Q: How does a minibinder grip a surface where small, greasy alanines lie among long, charged arginines? That is the problem on the plasmid stabilization system protein ParE from Brevundimonas viscosa.

Target: MTNPLPVRVLPAARVDQARLAAYLAGRSPEAAARAIDVLREAFRRLSRHPALGRPVGNARHELSVRFGGGGYVIQYRVDPDAVIVVRVFHSRERRPRF

Starting binder: MPEFAERFQRLLIELVQAPPGESRRRAAREAREEVRDYGDPEAAEFLMEVIEYFEEEADEDYDFEE

Modelled complex:
């Protein structure tokens, strides 16, 4: 129905990705590479389905993706012309409540 | 945190925060140097893939065109 929205990853979320990948790299280099693929595919899903994640207040959504023994949570908002990825957390990290 | 993971994290964050262009390429080169000493060749190849991702896509919007 609508064209996919571009996905913009904010600087803090890029740092989050780097930290998460580095943590995995010390445990399993293969897992680190695959985690990047998992997150990129999740961004693709958000591009096509911006409302896929659950609302968490303050105009933000969260999309959970599974990976290994846990997963990641993508915190994002939907602007008129783009999906804005604000943060990326490991599923076991504490997150601010809204 | 293991010593390698801590060093790699620092290098990746510097890569992500480096301005596009020569600074980014230099940060990526430093990260590649670090993984050359890591584990077996297959492990190093996976880490090279990680570095390449952040070098290429750190500042770009994802446009998932058909």
């Amino acid at each position: 129905m609508t064209n996919p929205l571009p996905v913009r990853v904010l600087p803090a979320a890029r740092v989050d990705q780097a930290r998460l990948a580095a943590y995995l790299a010390g445990r399993s280099p293969e897992a680190a590479a695959r985690a990047i693929d998992v997150l990129r595919e999740a961004f693709r899903r958000l591009s096509r389905h911006p409302a896929l994640g659950r609302p968490v207040g303050n105009a933000r959504h969260e999309l959970s993706v599974r990976f290994g023994g846990g997963g990641y949570v993508i915190q994002y908002r939907v602007d008129p012309d783009a999906v804005i990825v604000v943060r990326v957390f490991h599923s076991r990290e504490r997150r601010p409540r809204f | 945190m293991p010593e390698f993971a801590e060093r790699f994290q620092r290098l990746l964050i510097e890569l992500v925060q480096a301005p596009p262009g020569e600074s980014r390429r230099r940060a990526a080169r430093e990260a590649r140097e670090e993984v050359r000493d890591y584990g077996d060749p297959e492990a190093a190849e996976f880490l090279m893939e990680v570095i390449e991702y952040f070098e290429e896509e750190a500042d770009e919007d994802y446009d998932f065109e058909e």

A: The binder lays its first and third helices against the target's helices, while its tail reaches a strand. All structures and outcomes here are computed, and none has been measured.

Q: What happens with Q9Y, F46I and Y62Q?

A: Binder Gln9 touches target Arg19 and Ala22, and Phe46 covers target Pro29, Glu30 and Ala33. In the tail, Tyr62 lies against target Val7, Val9, Arg40 and Phe43. The mutant is far less likely to bind, by the model. Tyr9 keeps the old partners, Ile46 loses Ala33, and Gln62 retains only a backbone hydrogen bond to Val7. Lost packing may be responsible, but no mutation is isolated.

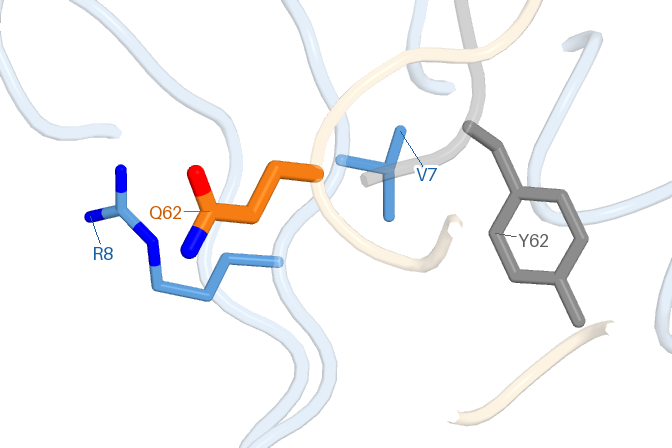
Y62Q near target Val7 and Arg8, with the old side chain gray, the new one orange and target residues blue. Dashes in these pictures mark polar contacts in a single prediction; some don't hold up in repeat predictions, and the text doesn't count them.

Q: And E57M?

A: Binder Glu57, just past the third helix, forms a salt bridge with target Arg40. The mutation is expected to enhance affinity, and this mutant becomes the running best. Met57 settles against target Val9, Arg14 and Gln17, where flexible nonpolar packing probably outweighs the lost charge pair.

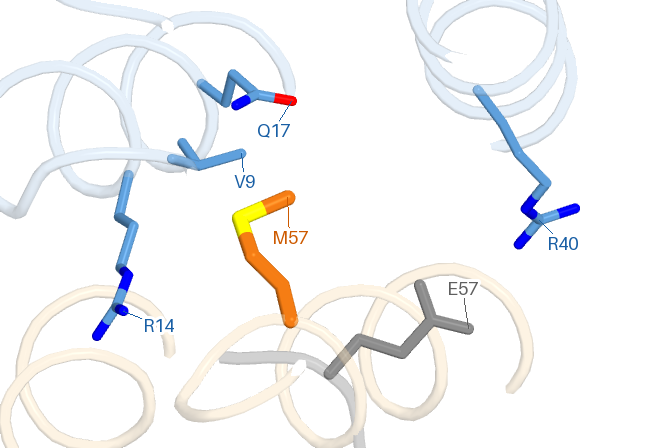
E57M among target Val9, Arg14, Gln17 and Arg40.

Q: With Met57 carried forward, what about A5L, D61Y and F64Y?

A: Binder Ala5 grazes target Ala22 and Gly26, Asp61 pairs with target Arg8, and Phe64 covers target Phe43, Arg44 and Ser47. Predicted affinity falls. Leu5 meets Gly26, Tyr61 moves to target Val7 and Val9, and Tyr64 shifts to Arg8. The rearranged tail may not repay its lost contacts.

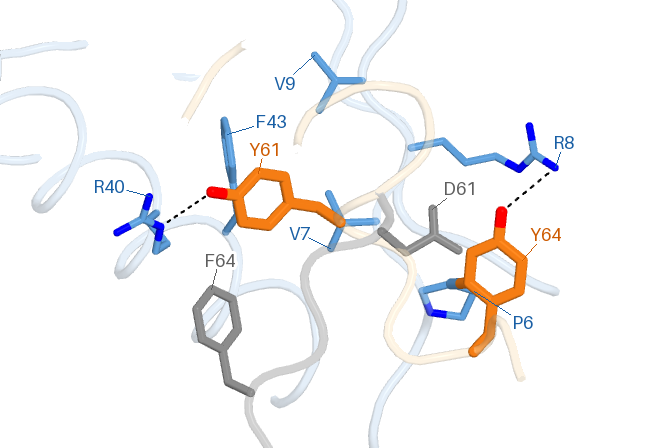
F64Y and D61Y near target Val7, Arg8, Val9 and Phe43.

Q: How do Q9I, Y62W and E65W fare?

A: Binder Gln9 touches target Arg19 and Ala22, Tyr62 holds target Val7 and Phe43, and Glu65 skims target Arg48. Together the mutations are expected to reduce affinity sharply. Ile9 keeps only Ala22, and Trp65 reaches target Pro6. The backbone bond at binder position 62 and the Asp61 salt bridge both disappear, so the bulky rings may displace the tail.

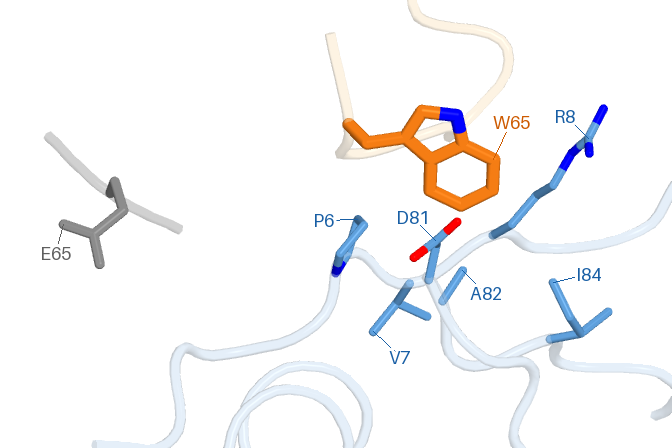
E65W near target Pro6, Val7 and Arg8.

Q: What about F64M alone?

A: Binder Phe64 rests on target Phe43, Arg44 and Ser47. Predicted affinity is about the same. Met64 finds no lasting partner, suggesting that the ring's contacts add little.

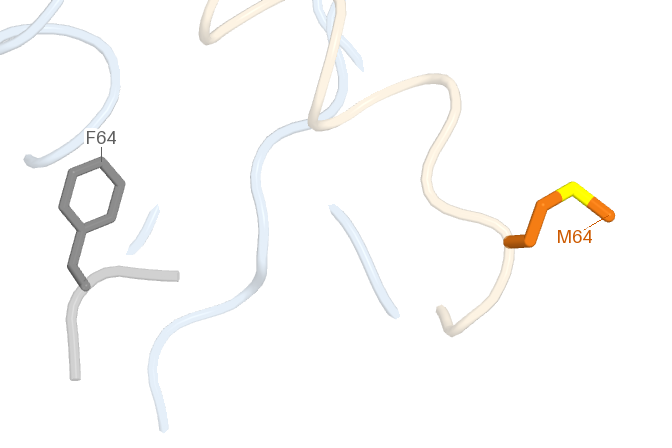
F64M, with the old binder laid onto the new pose.

Q: And L47T?

A: Binder Leu47, in the third helix, sits against target Ala25 and Pro29. By the model, binding becomes much less likely. The mutant cannot be placed reliably, so its contacts are unknown. Threonine is shorter, more polar and less suited to helices, which may undermine this nonpolar patch.

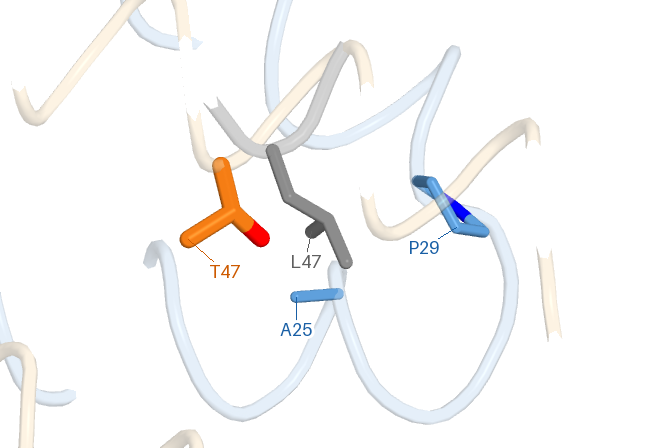
L47T laid onto the earlier pose, beside target Ala25 and Pro29.

Q: What does I13W do?

A: Binder Ile13, in the first helix, touches target Val15. A large reduction in affinity is expected. The binder adopts a different pose, and Trp13 has no stable partner. The ring is probably too big for the original fit.

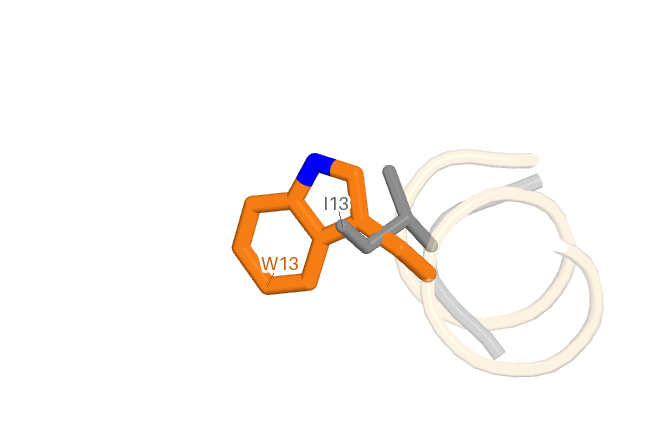
I13W, with the old binder laid onto the new pose.

Q: What about Q9R, E49R and Y62E?

A: Binder Gln9 meets target Arg19 and Ala22, Glu49 lies near the like-charged target Asp37, and Tyr62 holds target Val7 and Phe43. Modelled affinity hardly moves. Arg9 keeps both partners despite Arg19's positive charge, Arg49 grazes target Ala33 and Ile36, and Glu62 lets go. The binder's Asp61 salt bridge also breaks. Relief from repulsion at Asp37 might offset these losses.

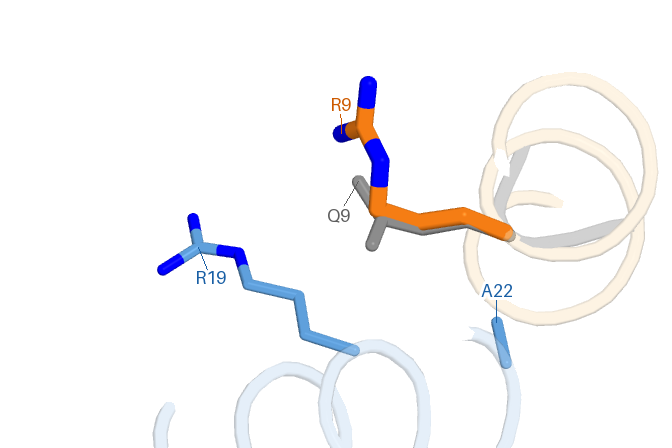
Q9R beside target Arg19 and Ala22.

Q: And A58Y, D61F and Y62Q?

A: Binder Ala58 brushes target Arg14, Asp61 pairs with target Arg8, and Tyr62 holds target Val7 and Phe43. The mutant is about as likely to bind as the running best, by the model. Tyr58 and Gln62 make little contact, but Phe61 covers target Val7, Val9, Arg40 and Phe43, while binder Glu60 pairs with target Arg40 and Arg44. One ring seems to stand in for another.

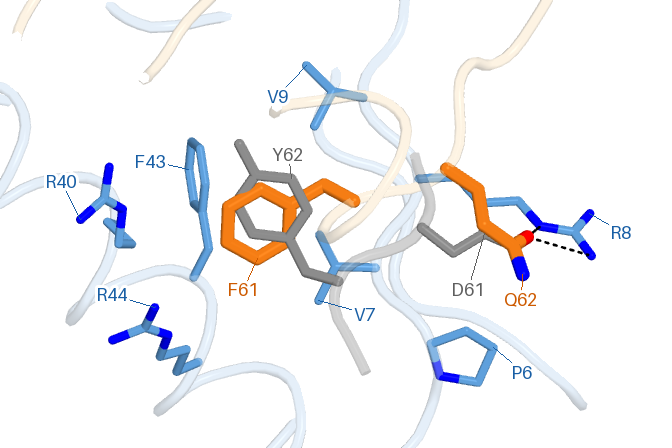
D61F and Y62Q near target Val7, Val9, Arg40 and Phe43.

Q: How about Q17M, E49A and Y62R?

A: Binder Gln17 skims target Val15, Glu49 neighbors target Asp37, and Tyr62 holds target Val7 and Phe43. No real change in affinity is expected. Met17 reaches target Pro11, Ala49 brushes target Ile36, and Arg62 has no lasting contact. Gains and losses may cancel.

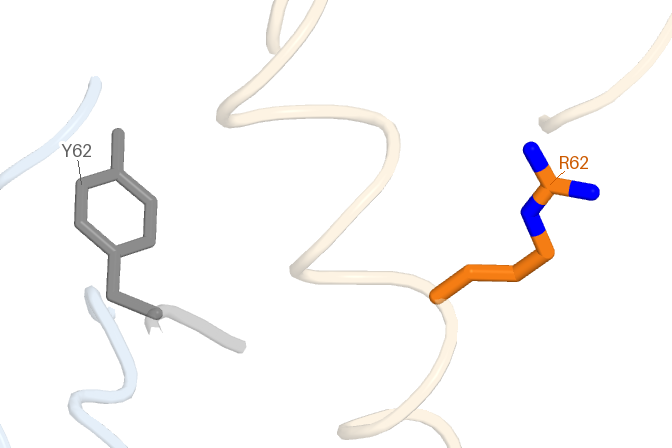
Y62R, with the old binder laid onto the new pose.

Q: What happens with L47F?

A: Binder Leu47 contacts target Ala25 and Pro29. The mutation is expected to reduce affinity. Phe47 keeps both partners, but binder Tyr38 loses Pro29. Taken with the threonine result, this suggests that the spot needs leucine's size and shape as well as its greasiness.

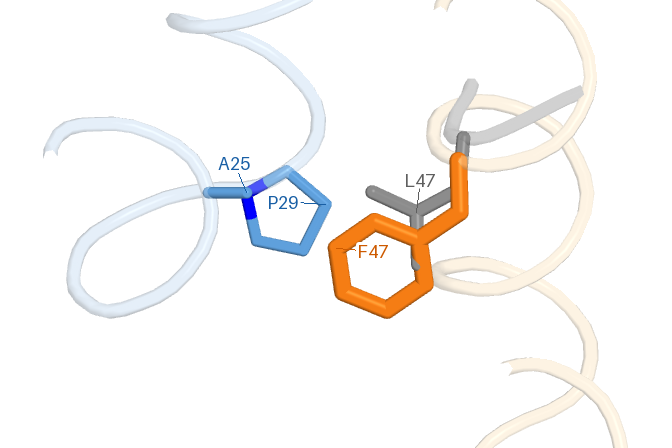
L47F beside target Ala25 and Pro29.

Q: And Q9K, L47M and F54H?

A: Binder Gln9 touches target Arg19 and Ala22, Leu47 meets target Ala25 and Pro29, and Phe54 covers target Gln17, Ala18 and Ala21. The model makes this mutant far less likely to bind and gives no dependable arrangement. Polar histidine may suit the alanines poorly, though any of the mutations could contribute.

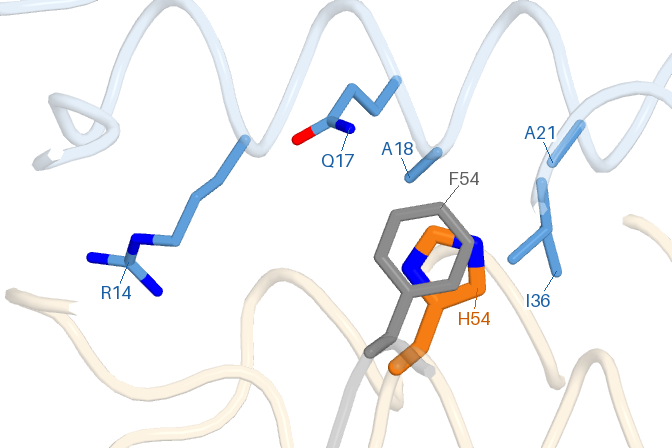
F54H near target Gln17, Ala18 and Ala21.

Q: What about E33R, D61G and Y62Q?

A: Binder Glu33, in the second helix, has no regular partner, Asp61 pairs with target Arg8, and Tyr62 holds target Val7 and Phe43. Expected affinity stays roughly level. Arg33 remains free, Gly61 grazes target Pro6 and Arg8, and Gln62 keeps the backbone bond. These tail side chains appear replaceable.

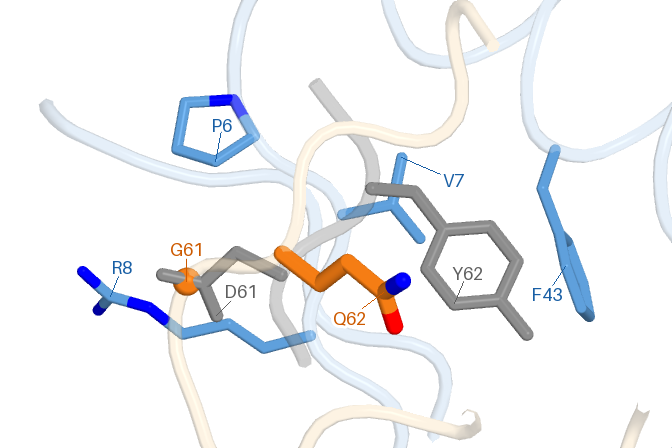
D61G and Y62Q near target Pro6, Val7, Arg8 and Phe43.

Q: And Q9W?

A: Binder Gln9 lies against target Arg19 and Ala22. Predicted affinity drops steeply, and no trustworthy pose emerges. Since flexible arginine is tolerated here in one combination, tryptophan's rigid bulk is the likely problem.

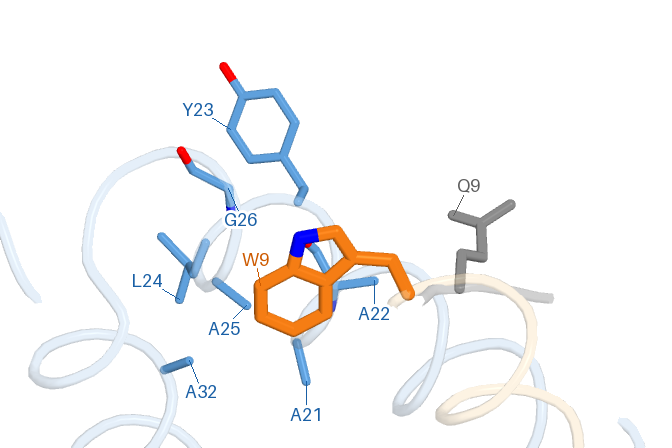
Q9W laid onto the earlier pose, near target Ala21, Ala22 and Ala25.

Q: What does F46Y do?

A: Binder Phe46 covers target Pro29, Glu30 and Ala33. Affinity is expected to be essentially unchanged. Tyr46 keeps the same partners, so the ring probably does the work, with room for a hydroxyl.

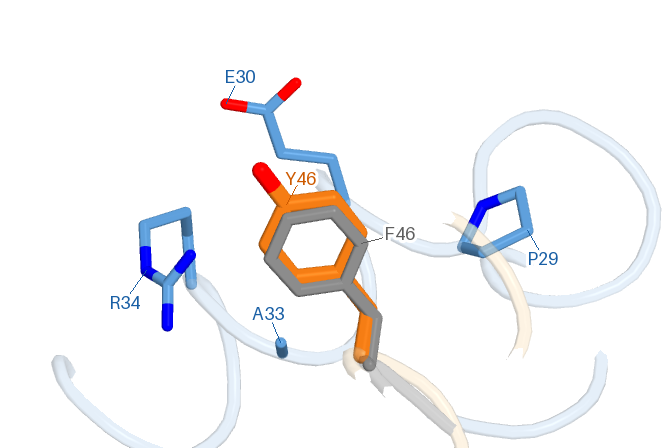
F46Y beside target Pro29, Glu30, Ala33 and Arg34.

Q: How do F8I, L12Y and Y62L fare?

A: Binder Phe8 rests on target Ala22 and Ala25, Leu12 brushes target Ala18, and Tyr62 holds target Val7 and Phe43. Binding is much less likely, by the model, and the pose is too uncertain to show contacts. Reshaping the first helix's face may spoil its fit over the alanines, but the causes cannot be separated.

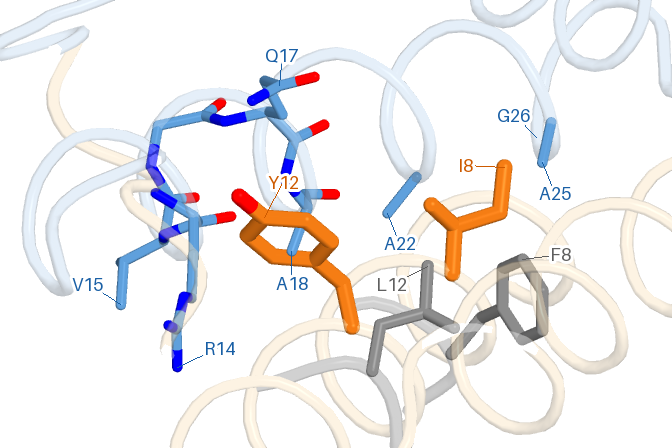
L12Y and F8I laid onto the earlier pose, near target Ala18, Ala22 and Ala25.

Q: And E3R, E42R and A58P?

A: Binder Glu3, near the chain's start, and Glu42, in the third helix, lack steady partners, while Ala58 grazes target Arg14. The combination is expected to enhance affinity and becomes the running best. Neither arginine engages the target, but Pro58 makes a backbone hydrogen bond to Arg14, and binder Glu49 meets target Ala33. Proline may stiffen the loop, although the charge changes could also matter.

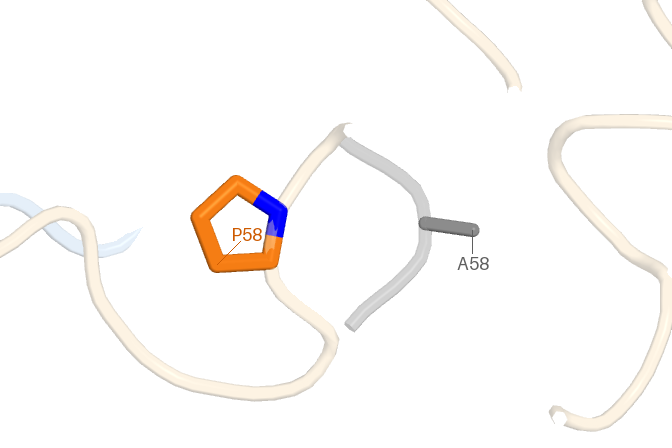
A58P, with the old binder laid onto the new pose.

Q: Which design is best overall?

A: The one carrying E3R, E42R, E57M and A58P. Its interface is confidently modelled, and its predicted affinity exceeds the starting binder's.

Final binder: MPRFAERFQRLLIELVQAPPGESRRRAAREAREEVRDYGDPRAAEFLMEVIEYFEEMPDEDYDFEE

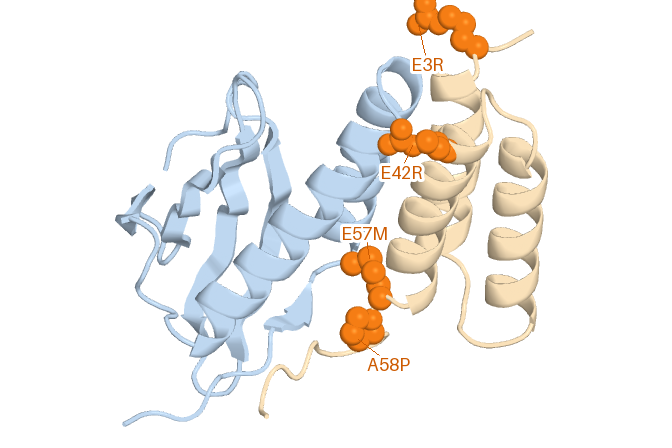
The final complex, with the target pale blue, the binder pale orange and the mutated side chains as orange spheres.

Q: What does this target want from a binder?

A: The predictions favor closely fitted nonpolar side chains over its alanine-rich helices. The clearest cases are binder Leu47 on target Ala25 and Pro29, Ile13 on target Val15, and Met57 on target Val9 and Arg14. Binder Phe8 and Phe54 also cover alanines, though neither is changed alone, and position 46 accepts phenylalanine or tyrosine. Pro58 is favored in company with binder Arg3 and Arg42.

The predictions disfavor tryptophan at binder positions 9 and 13, and threonine or phenylalanine at 47. Tail positions 61, 62 and 64 appear more forgiving, but adding large rings to the tail brings no predicted gain in the combinations tried.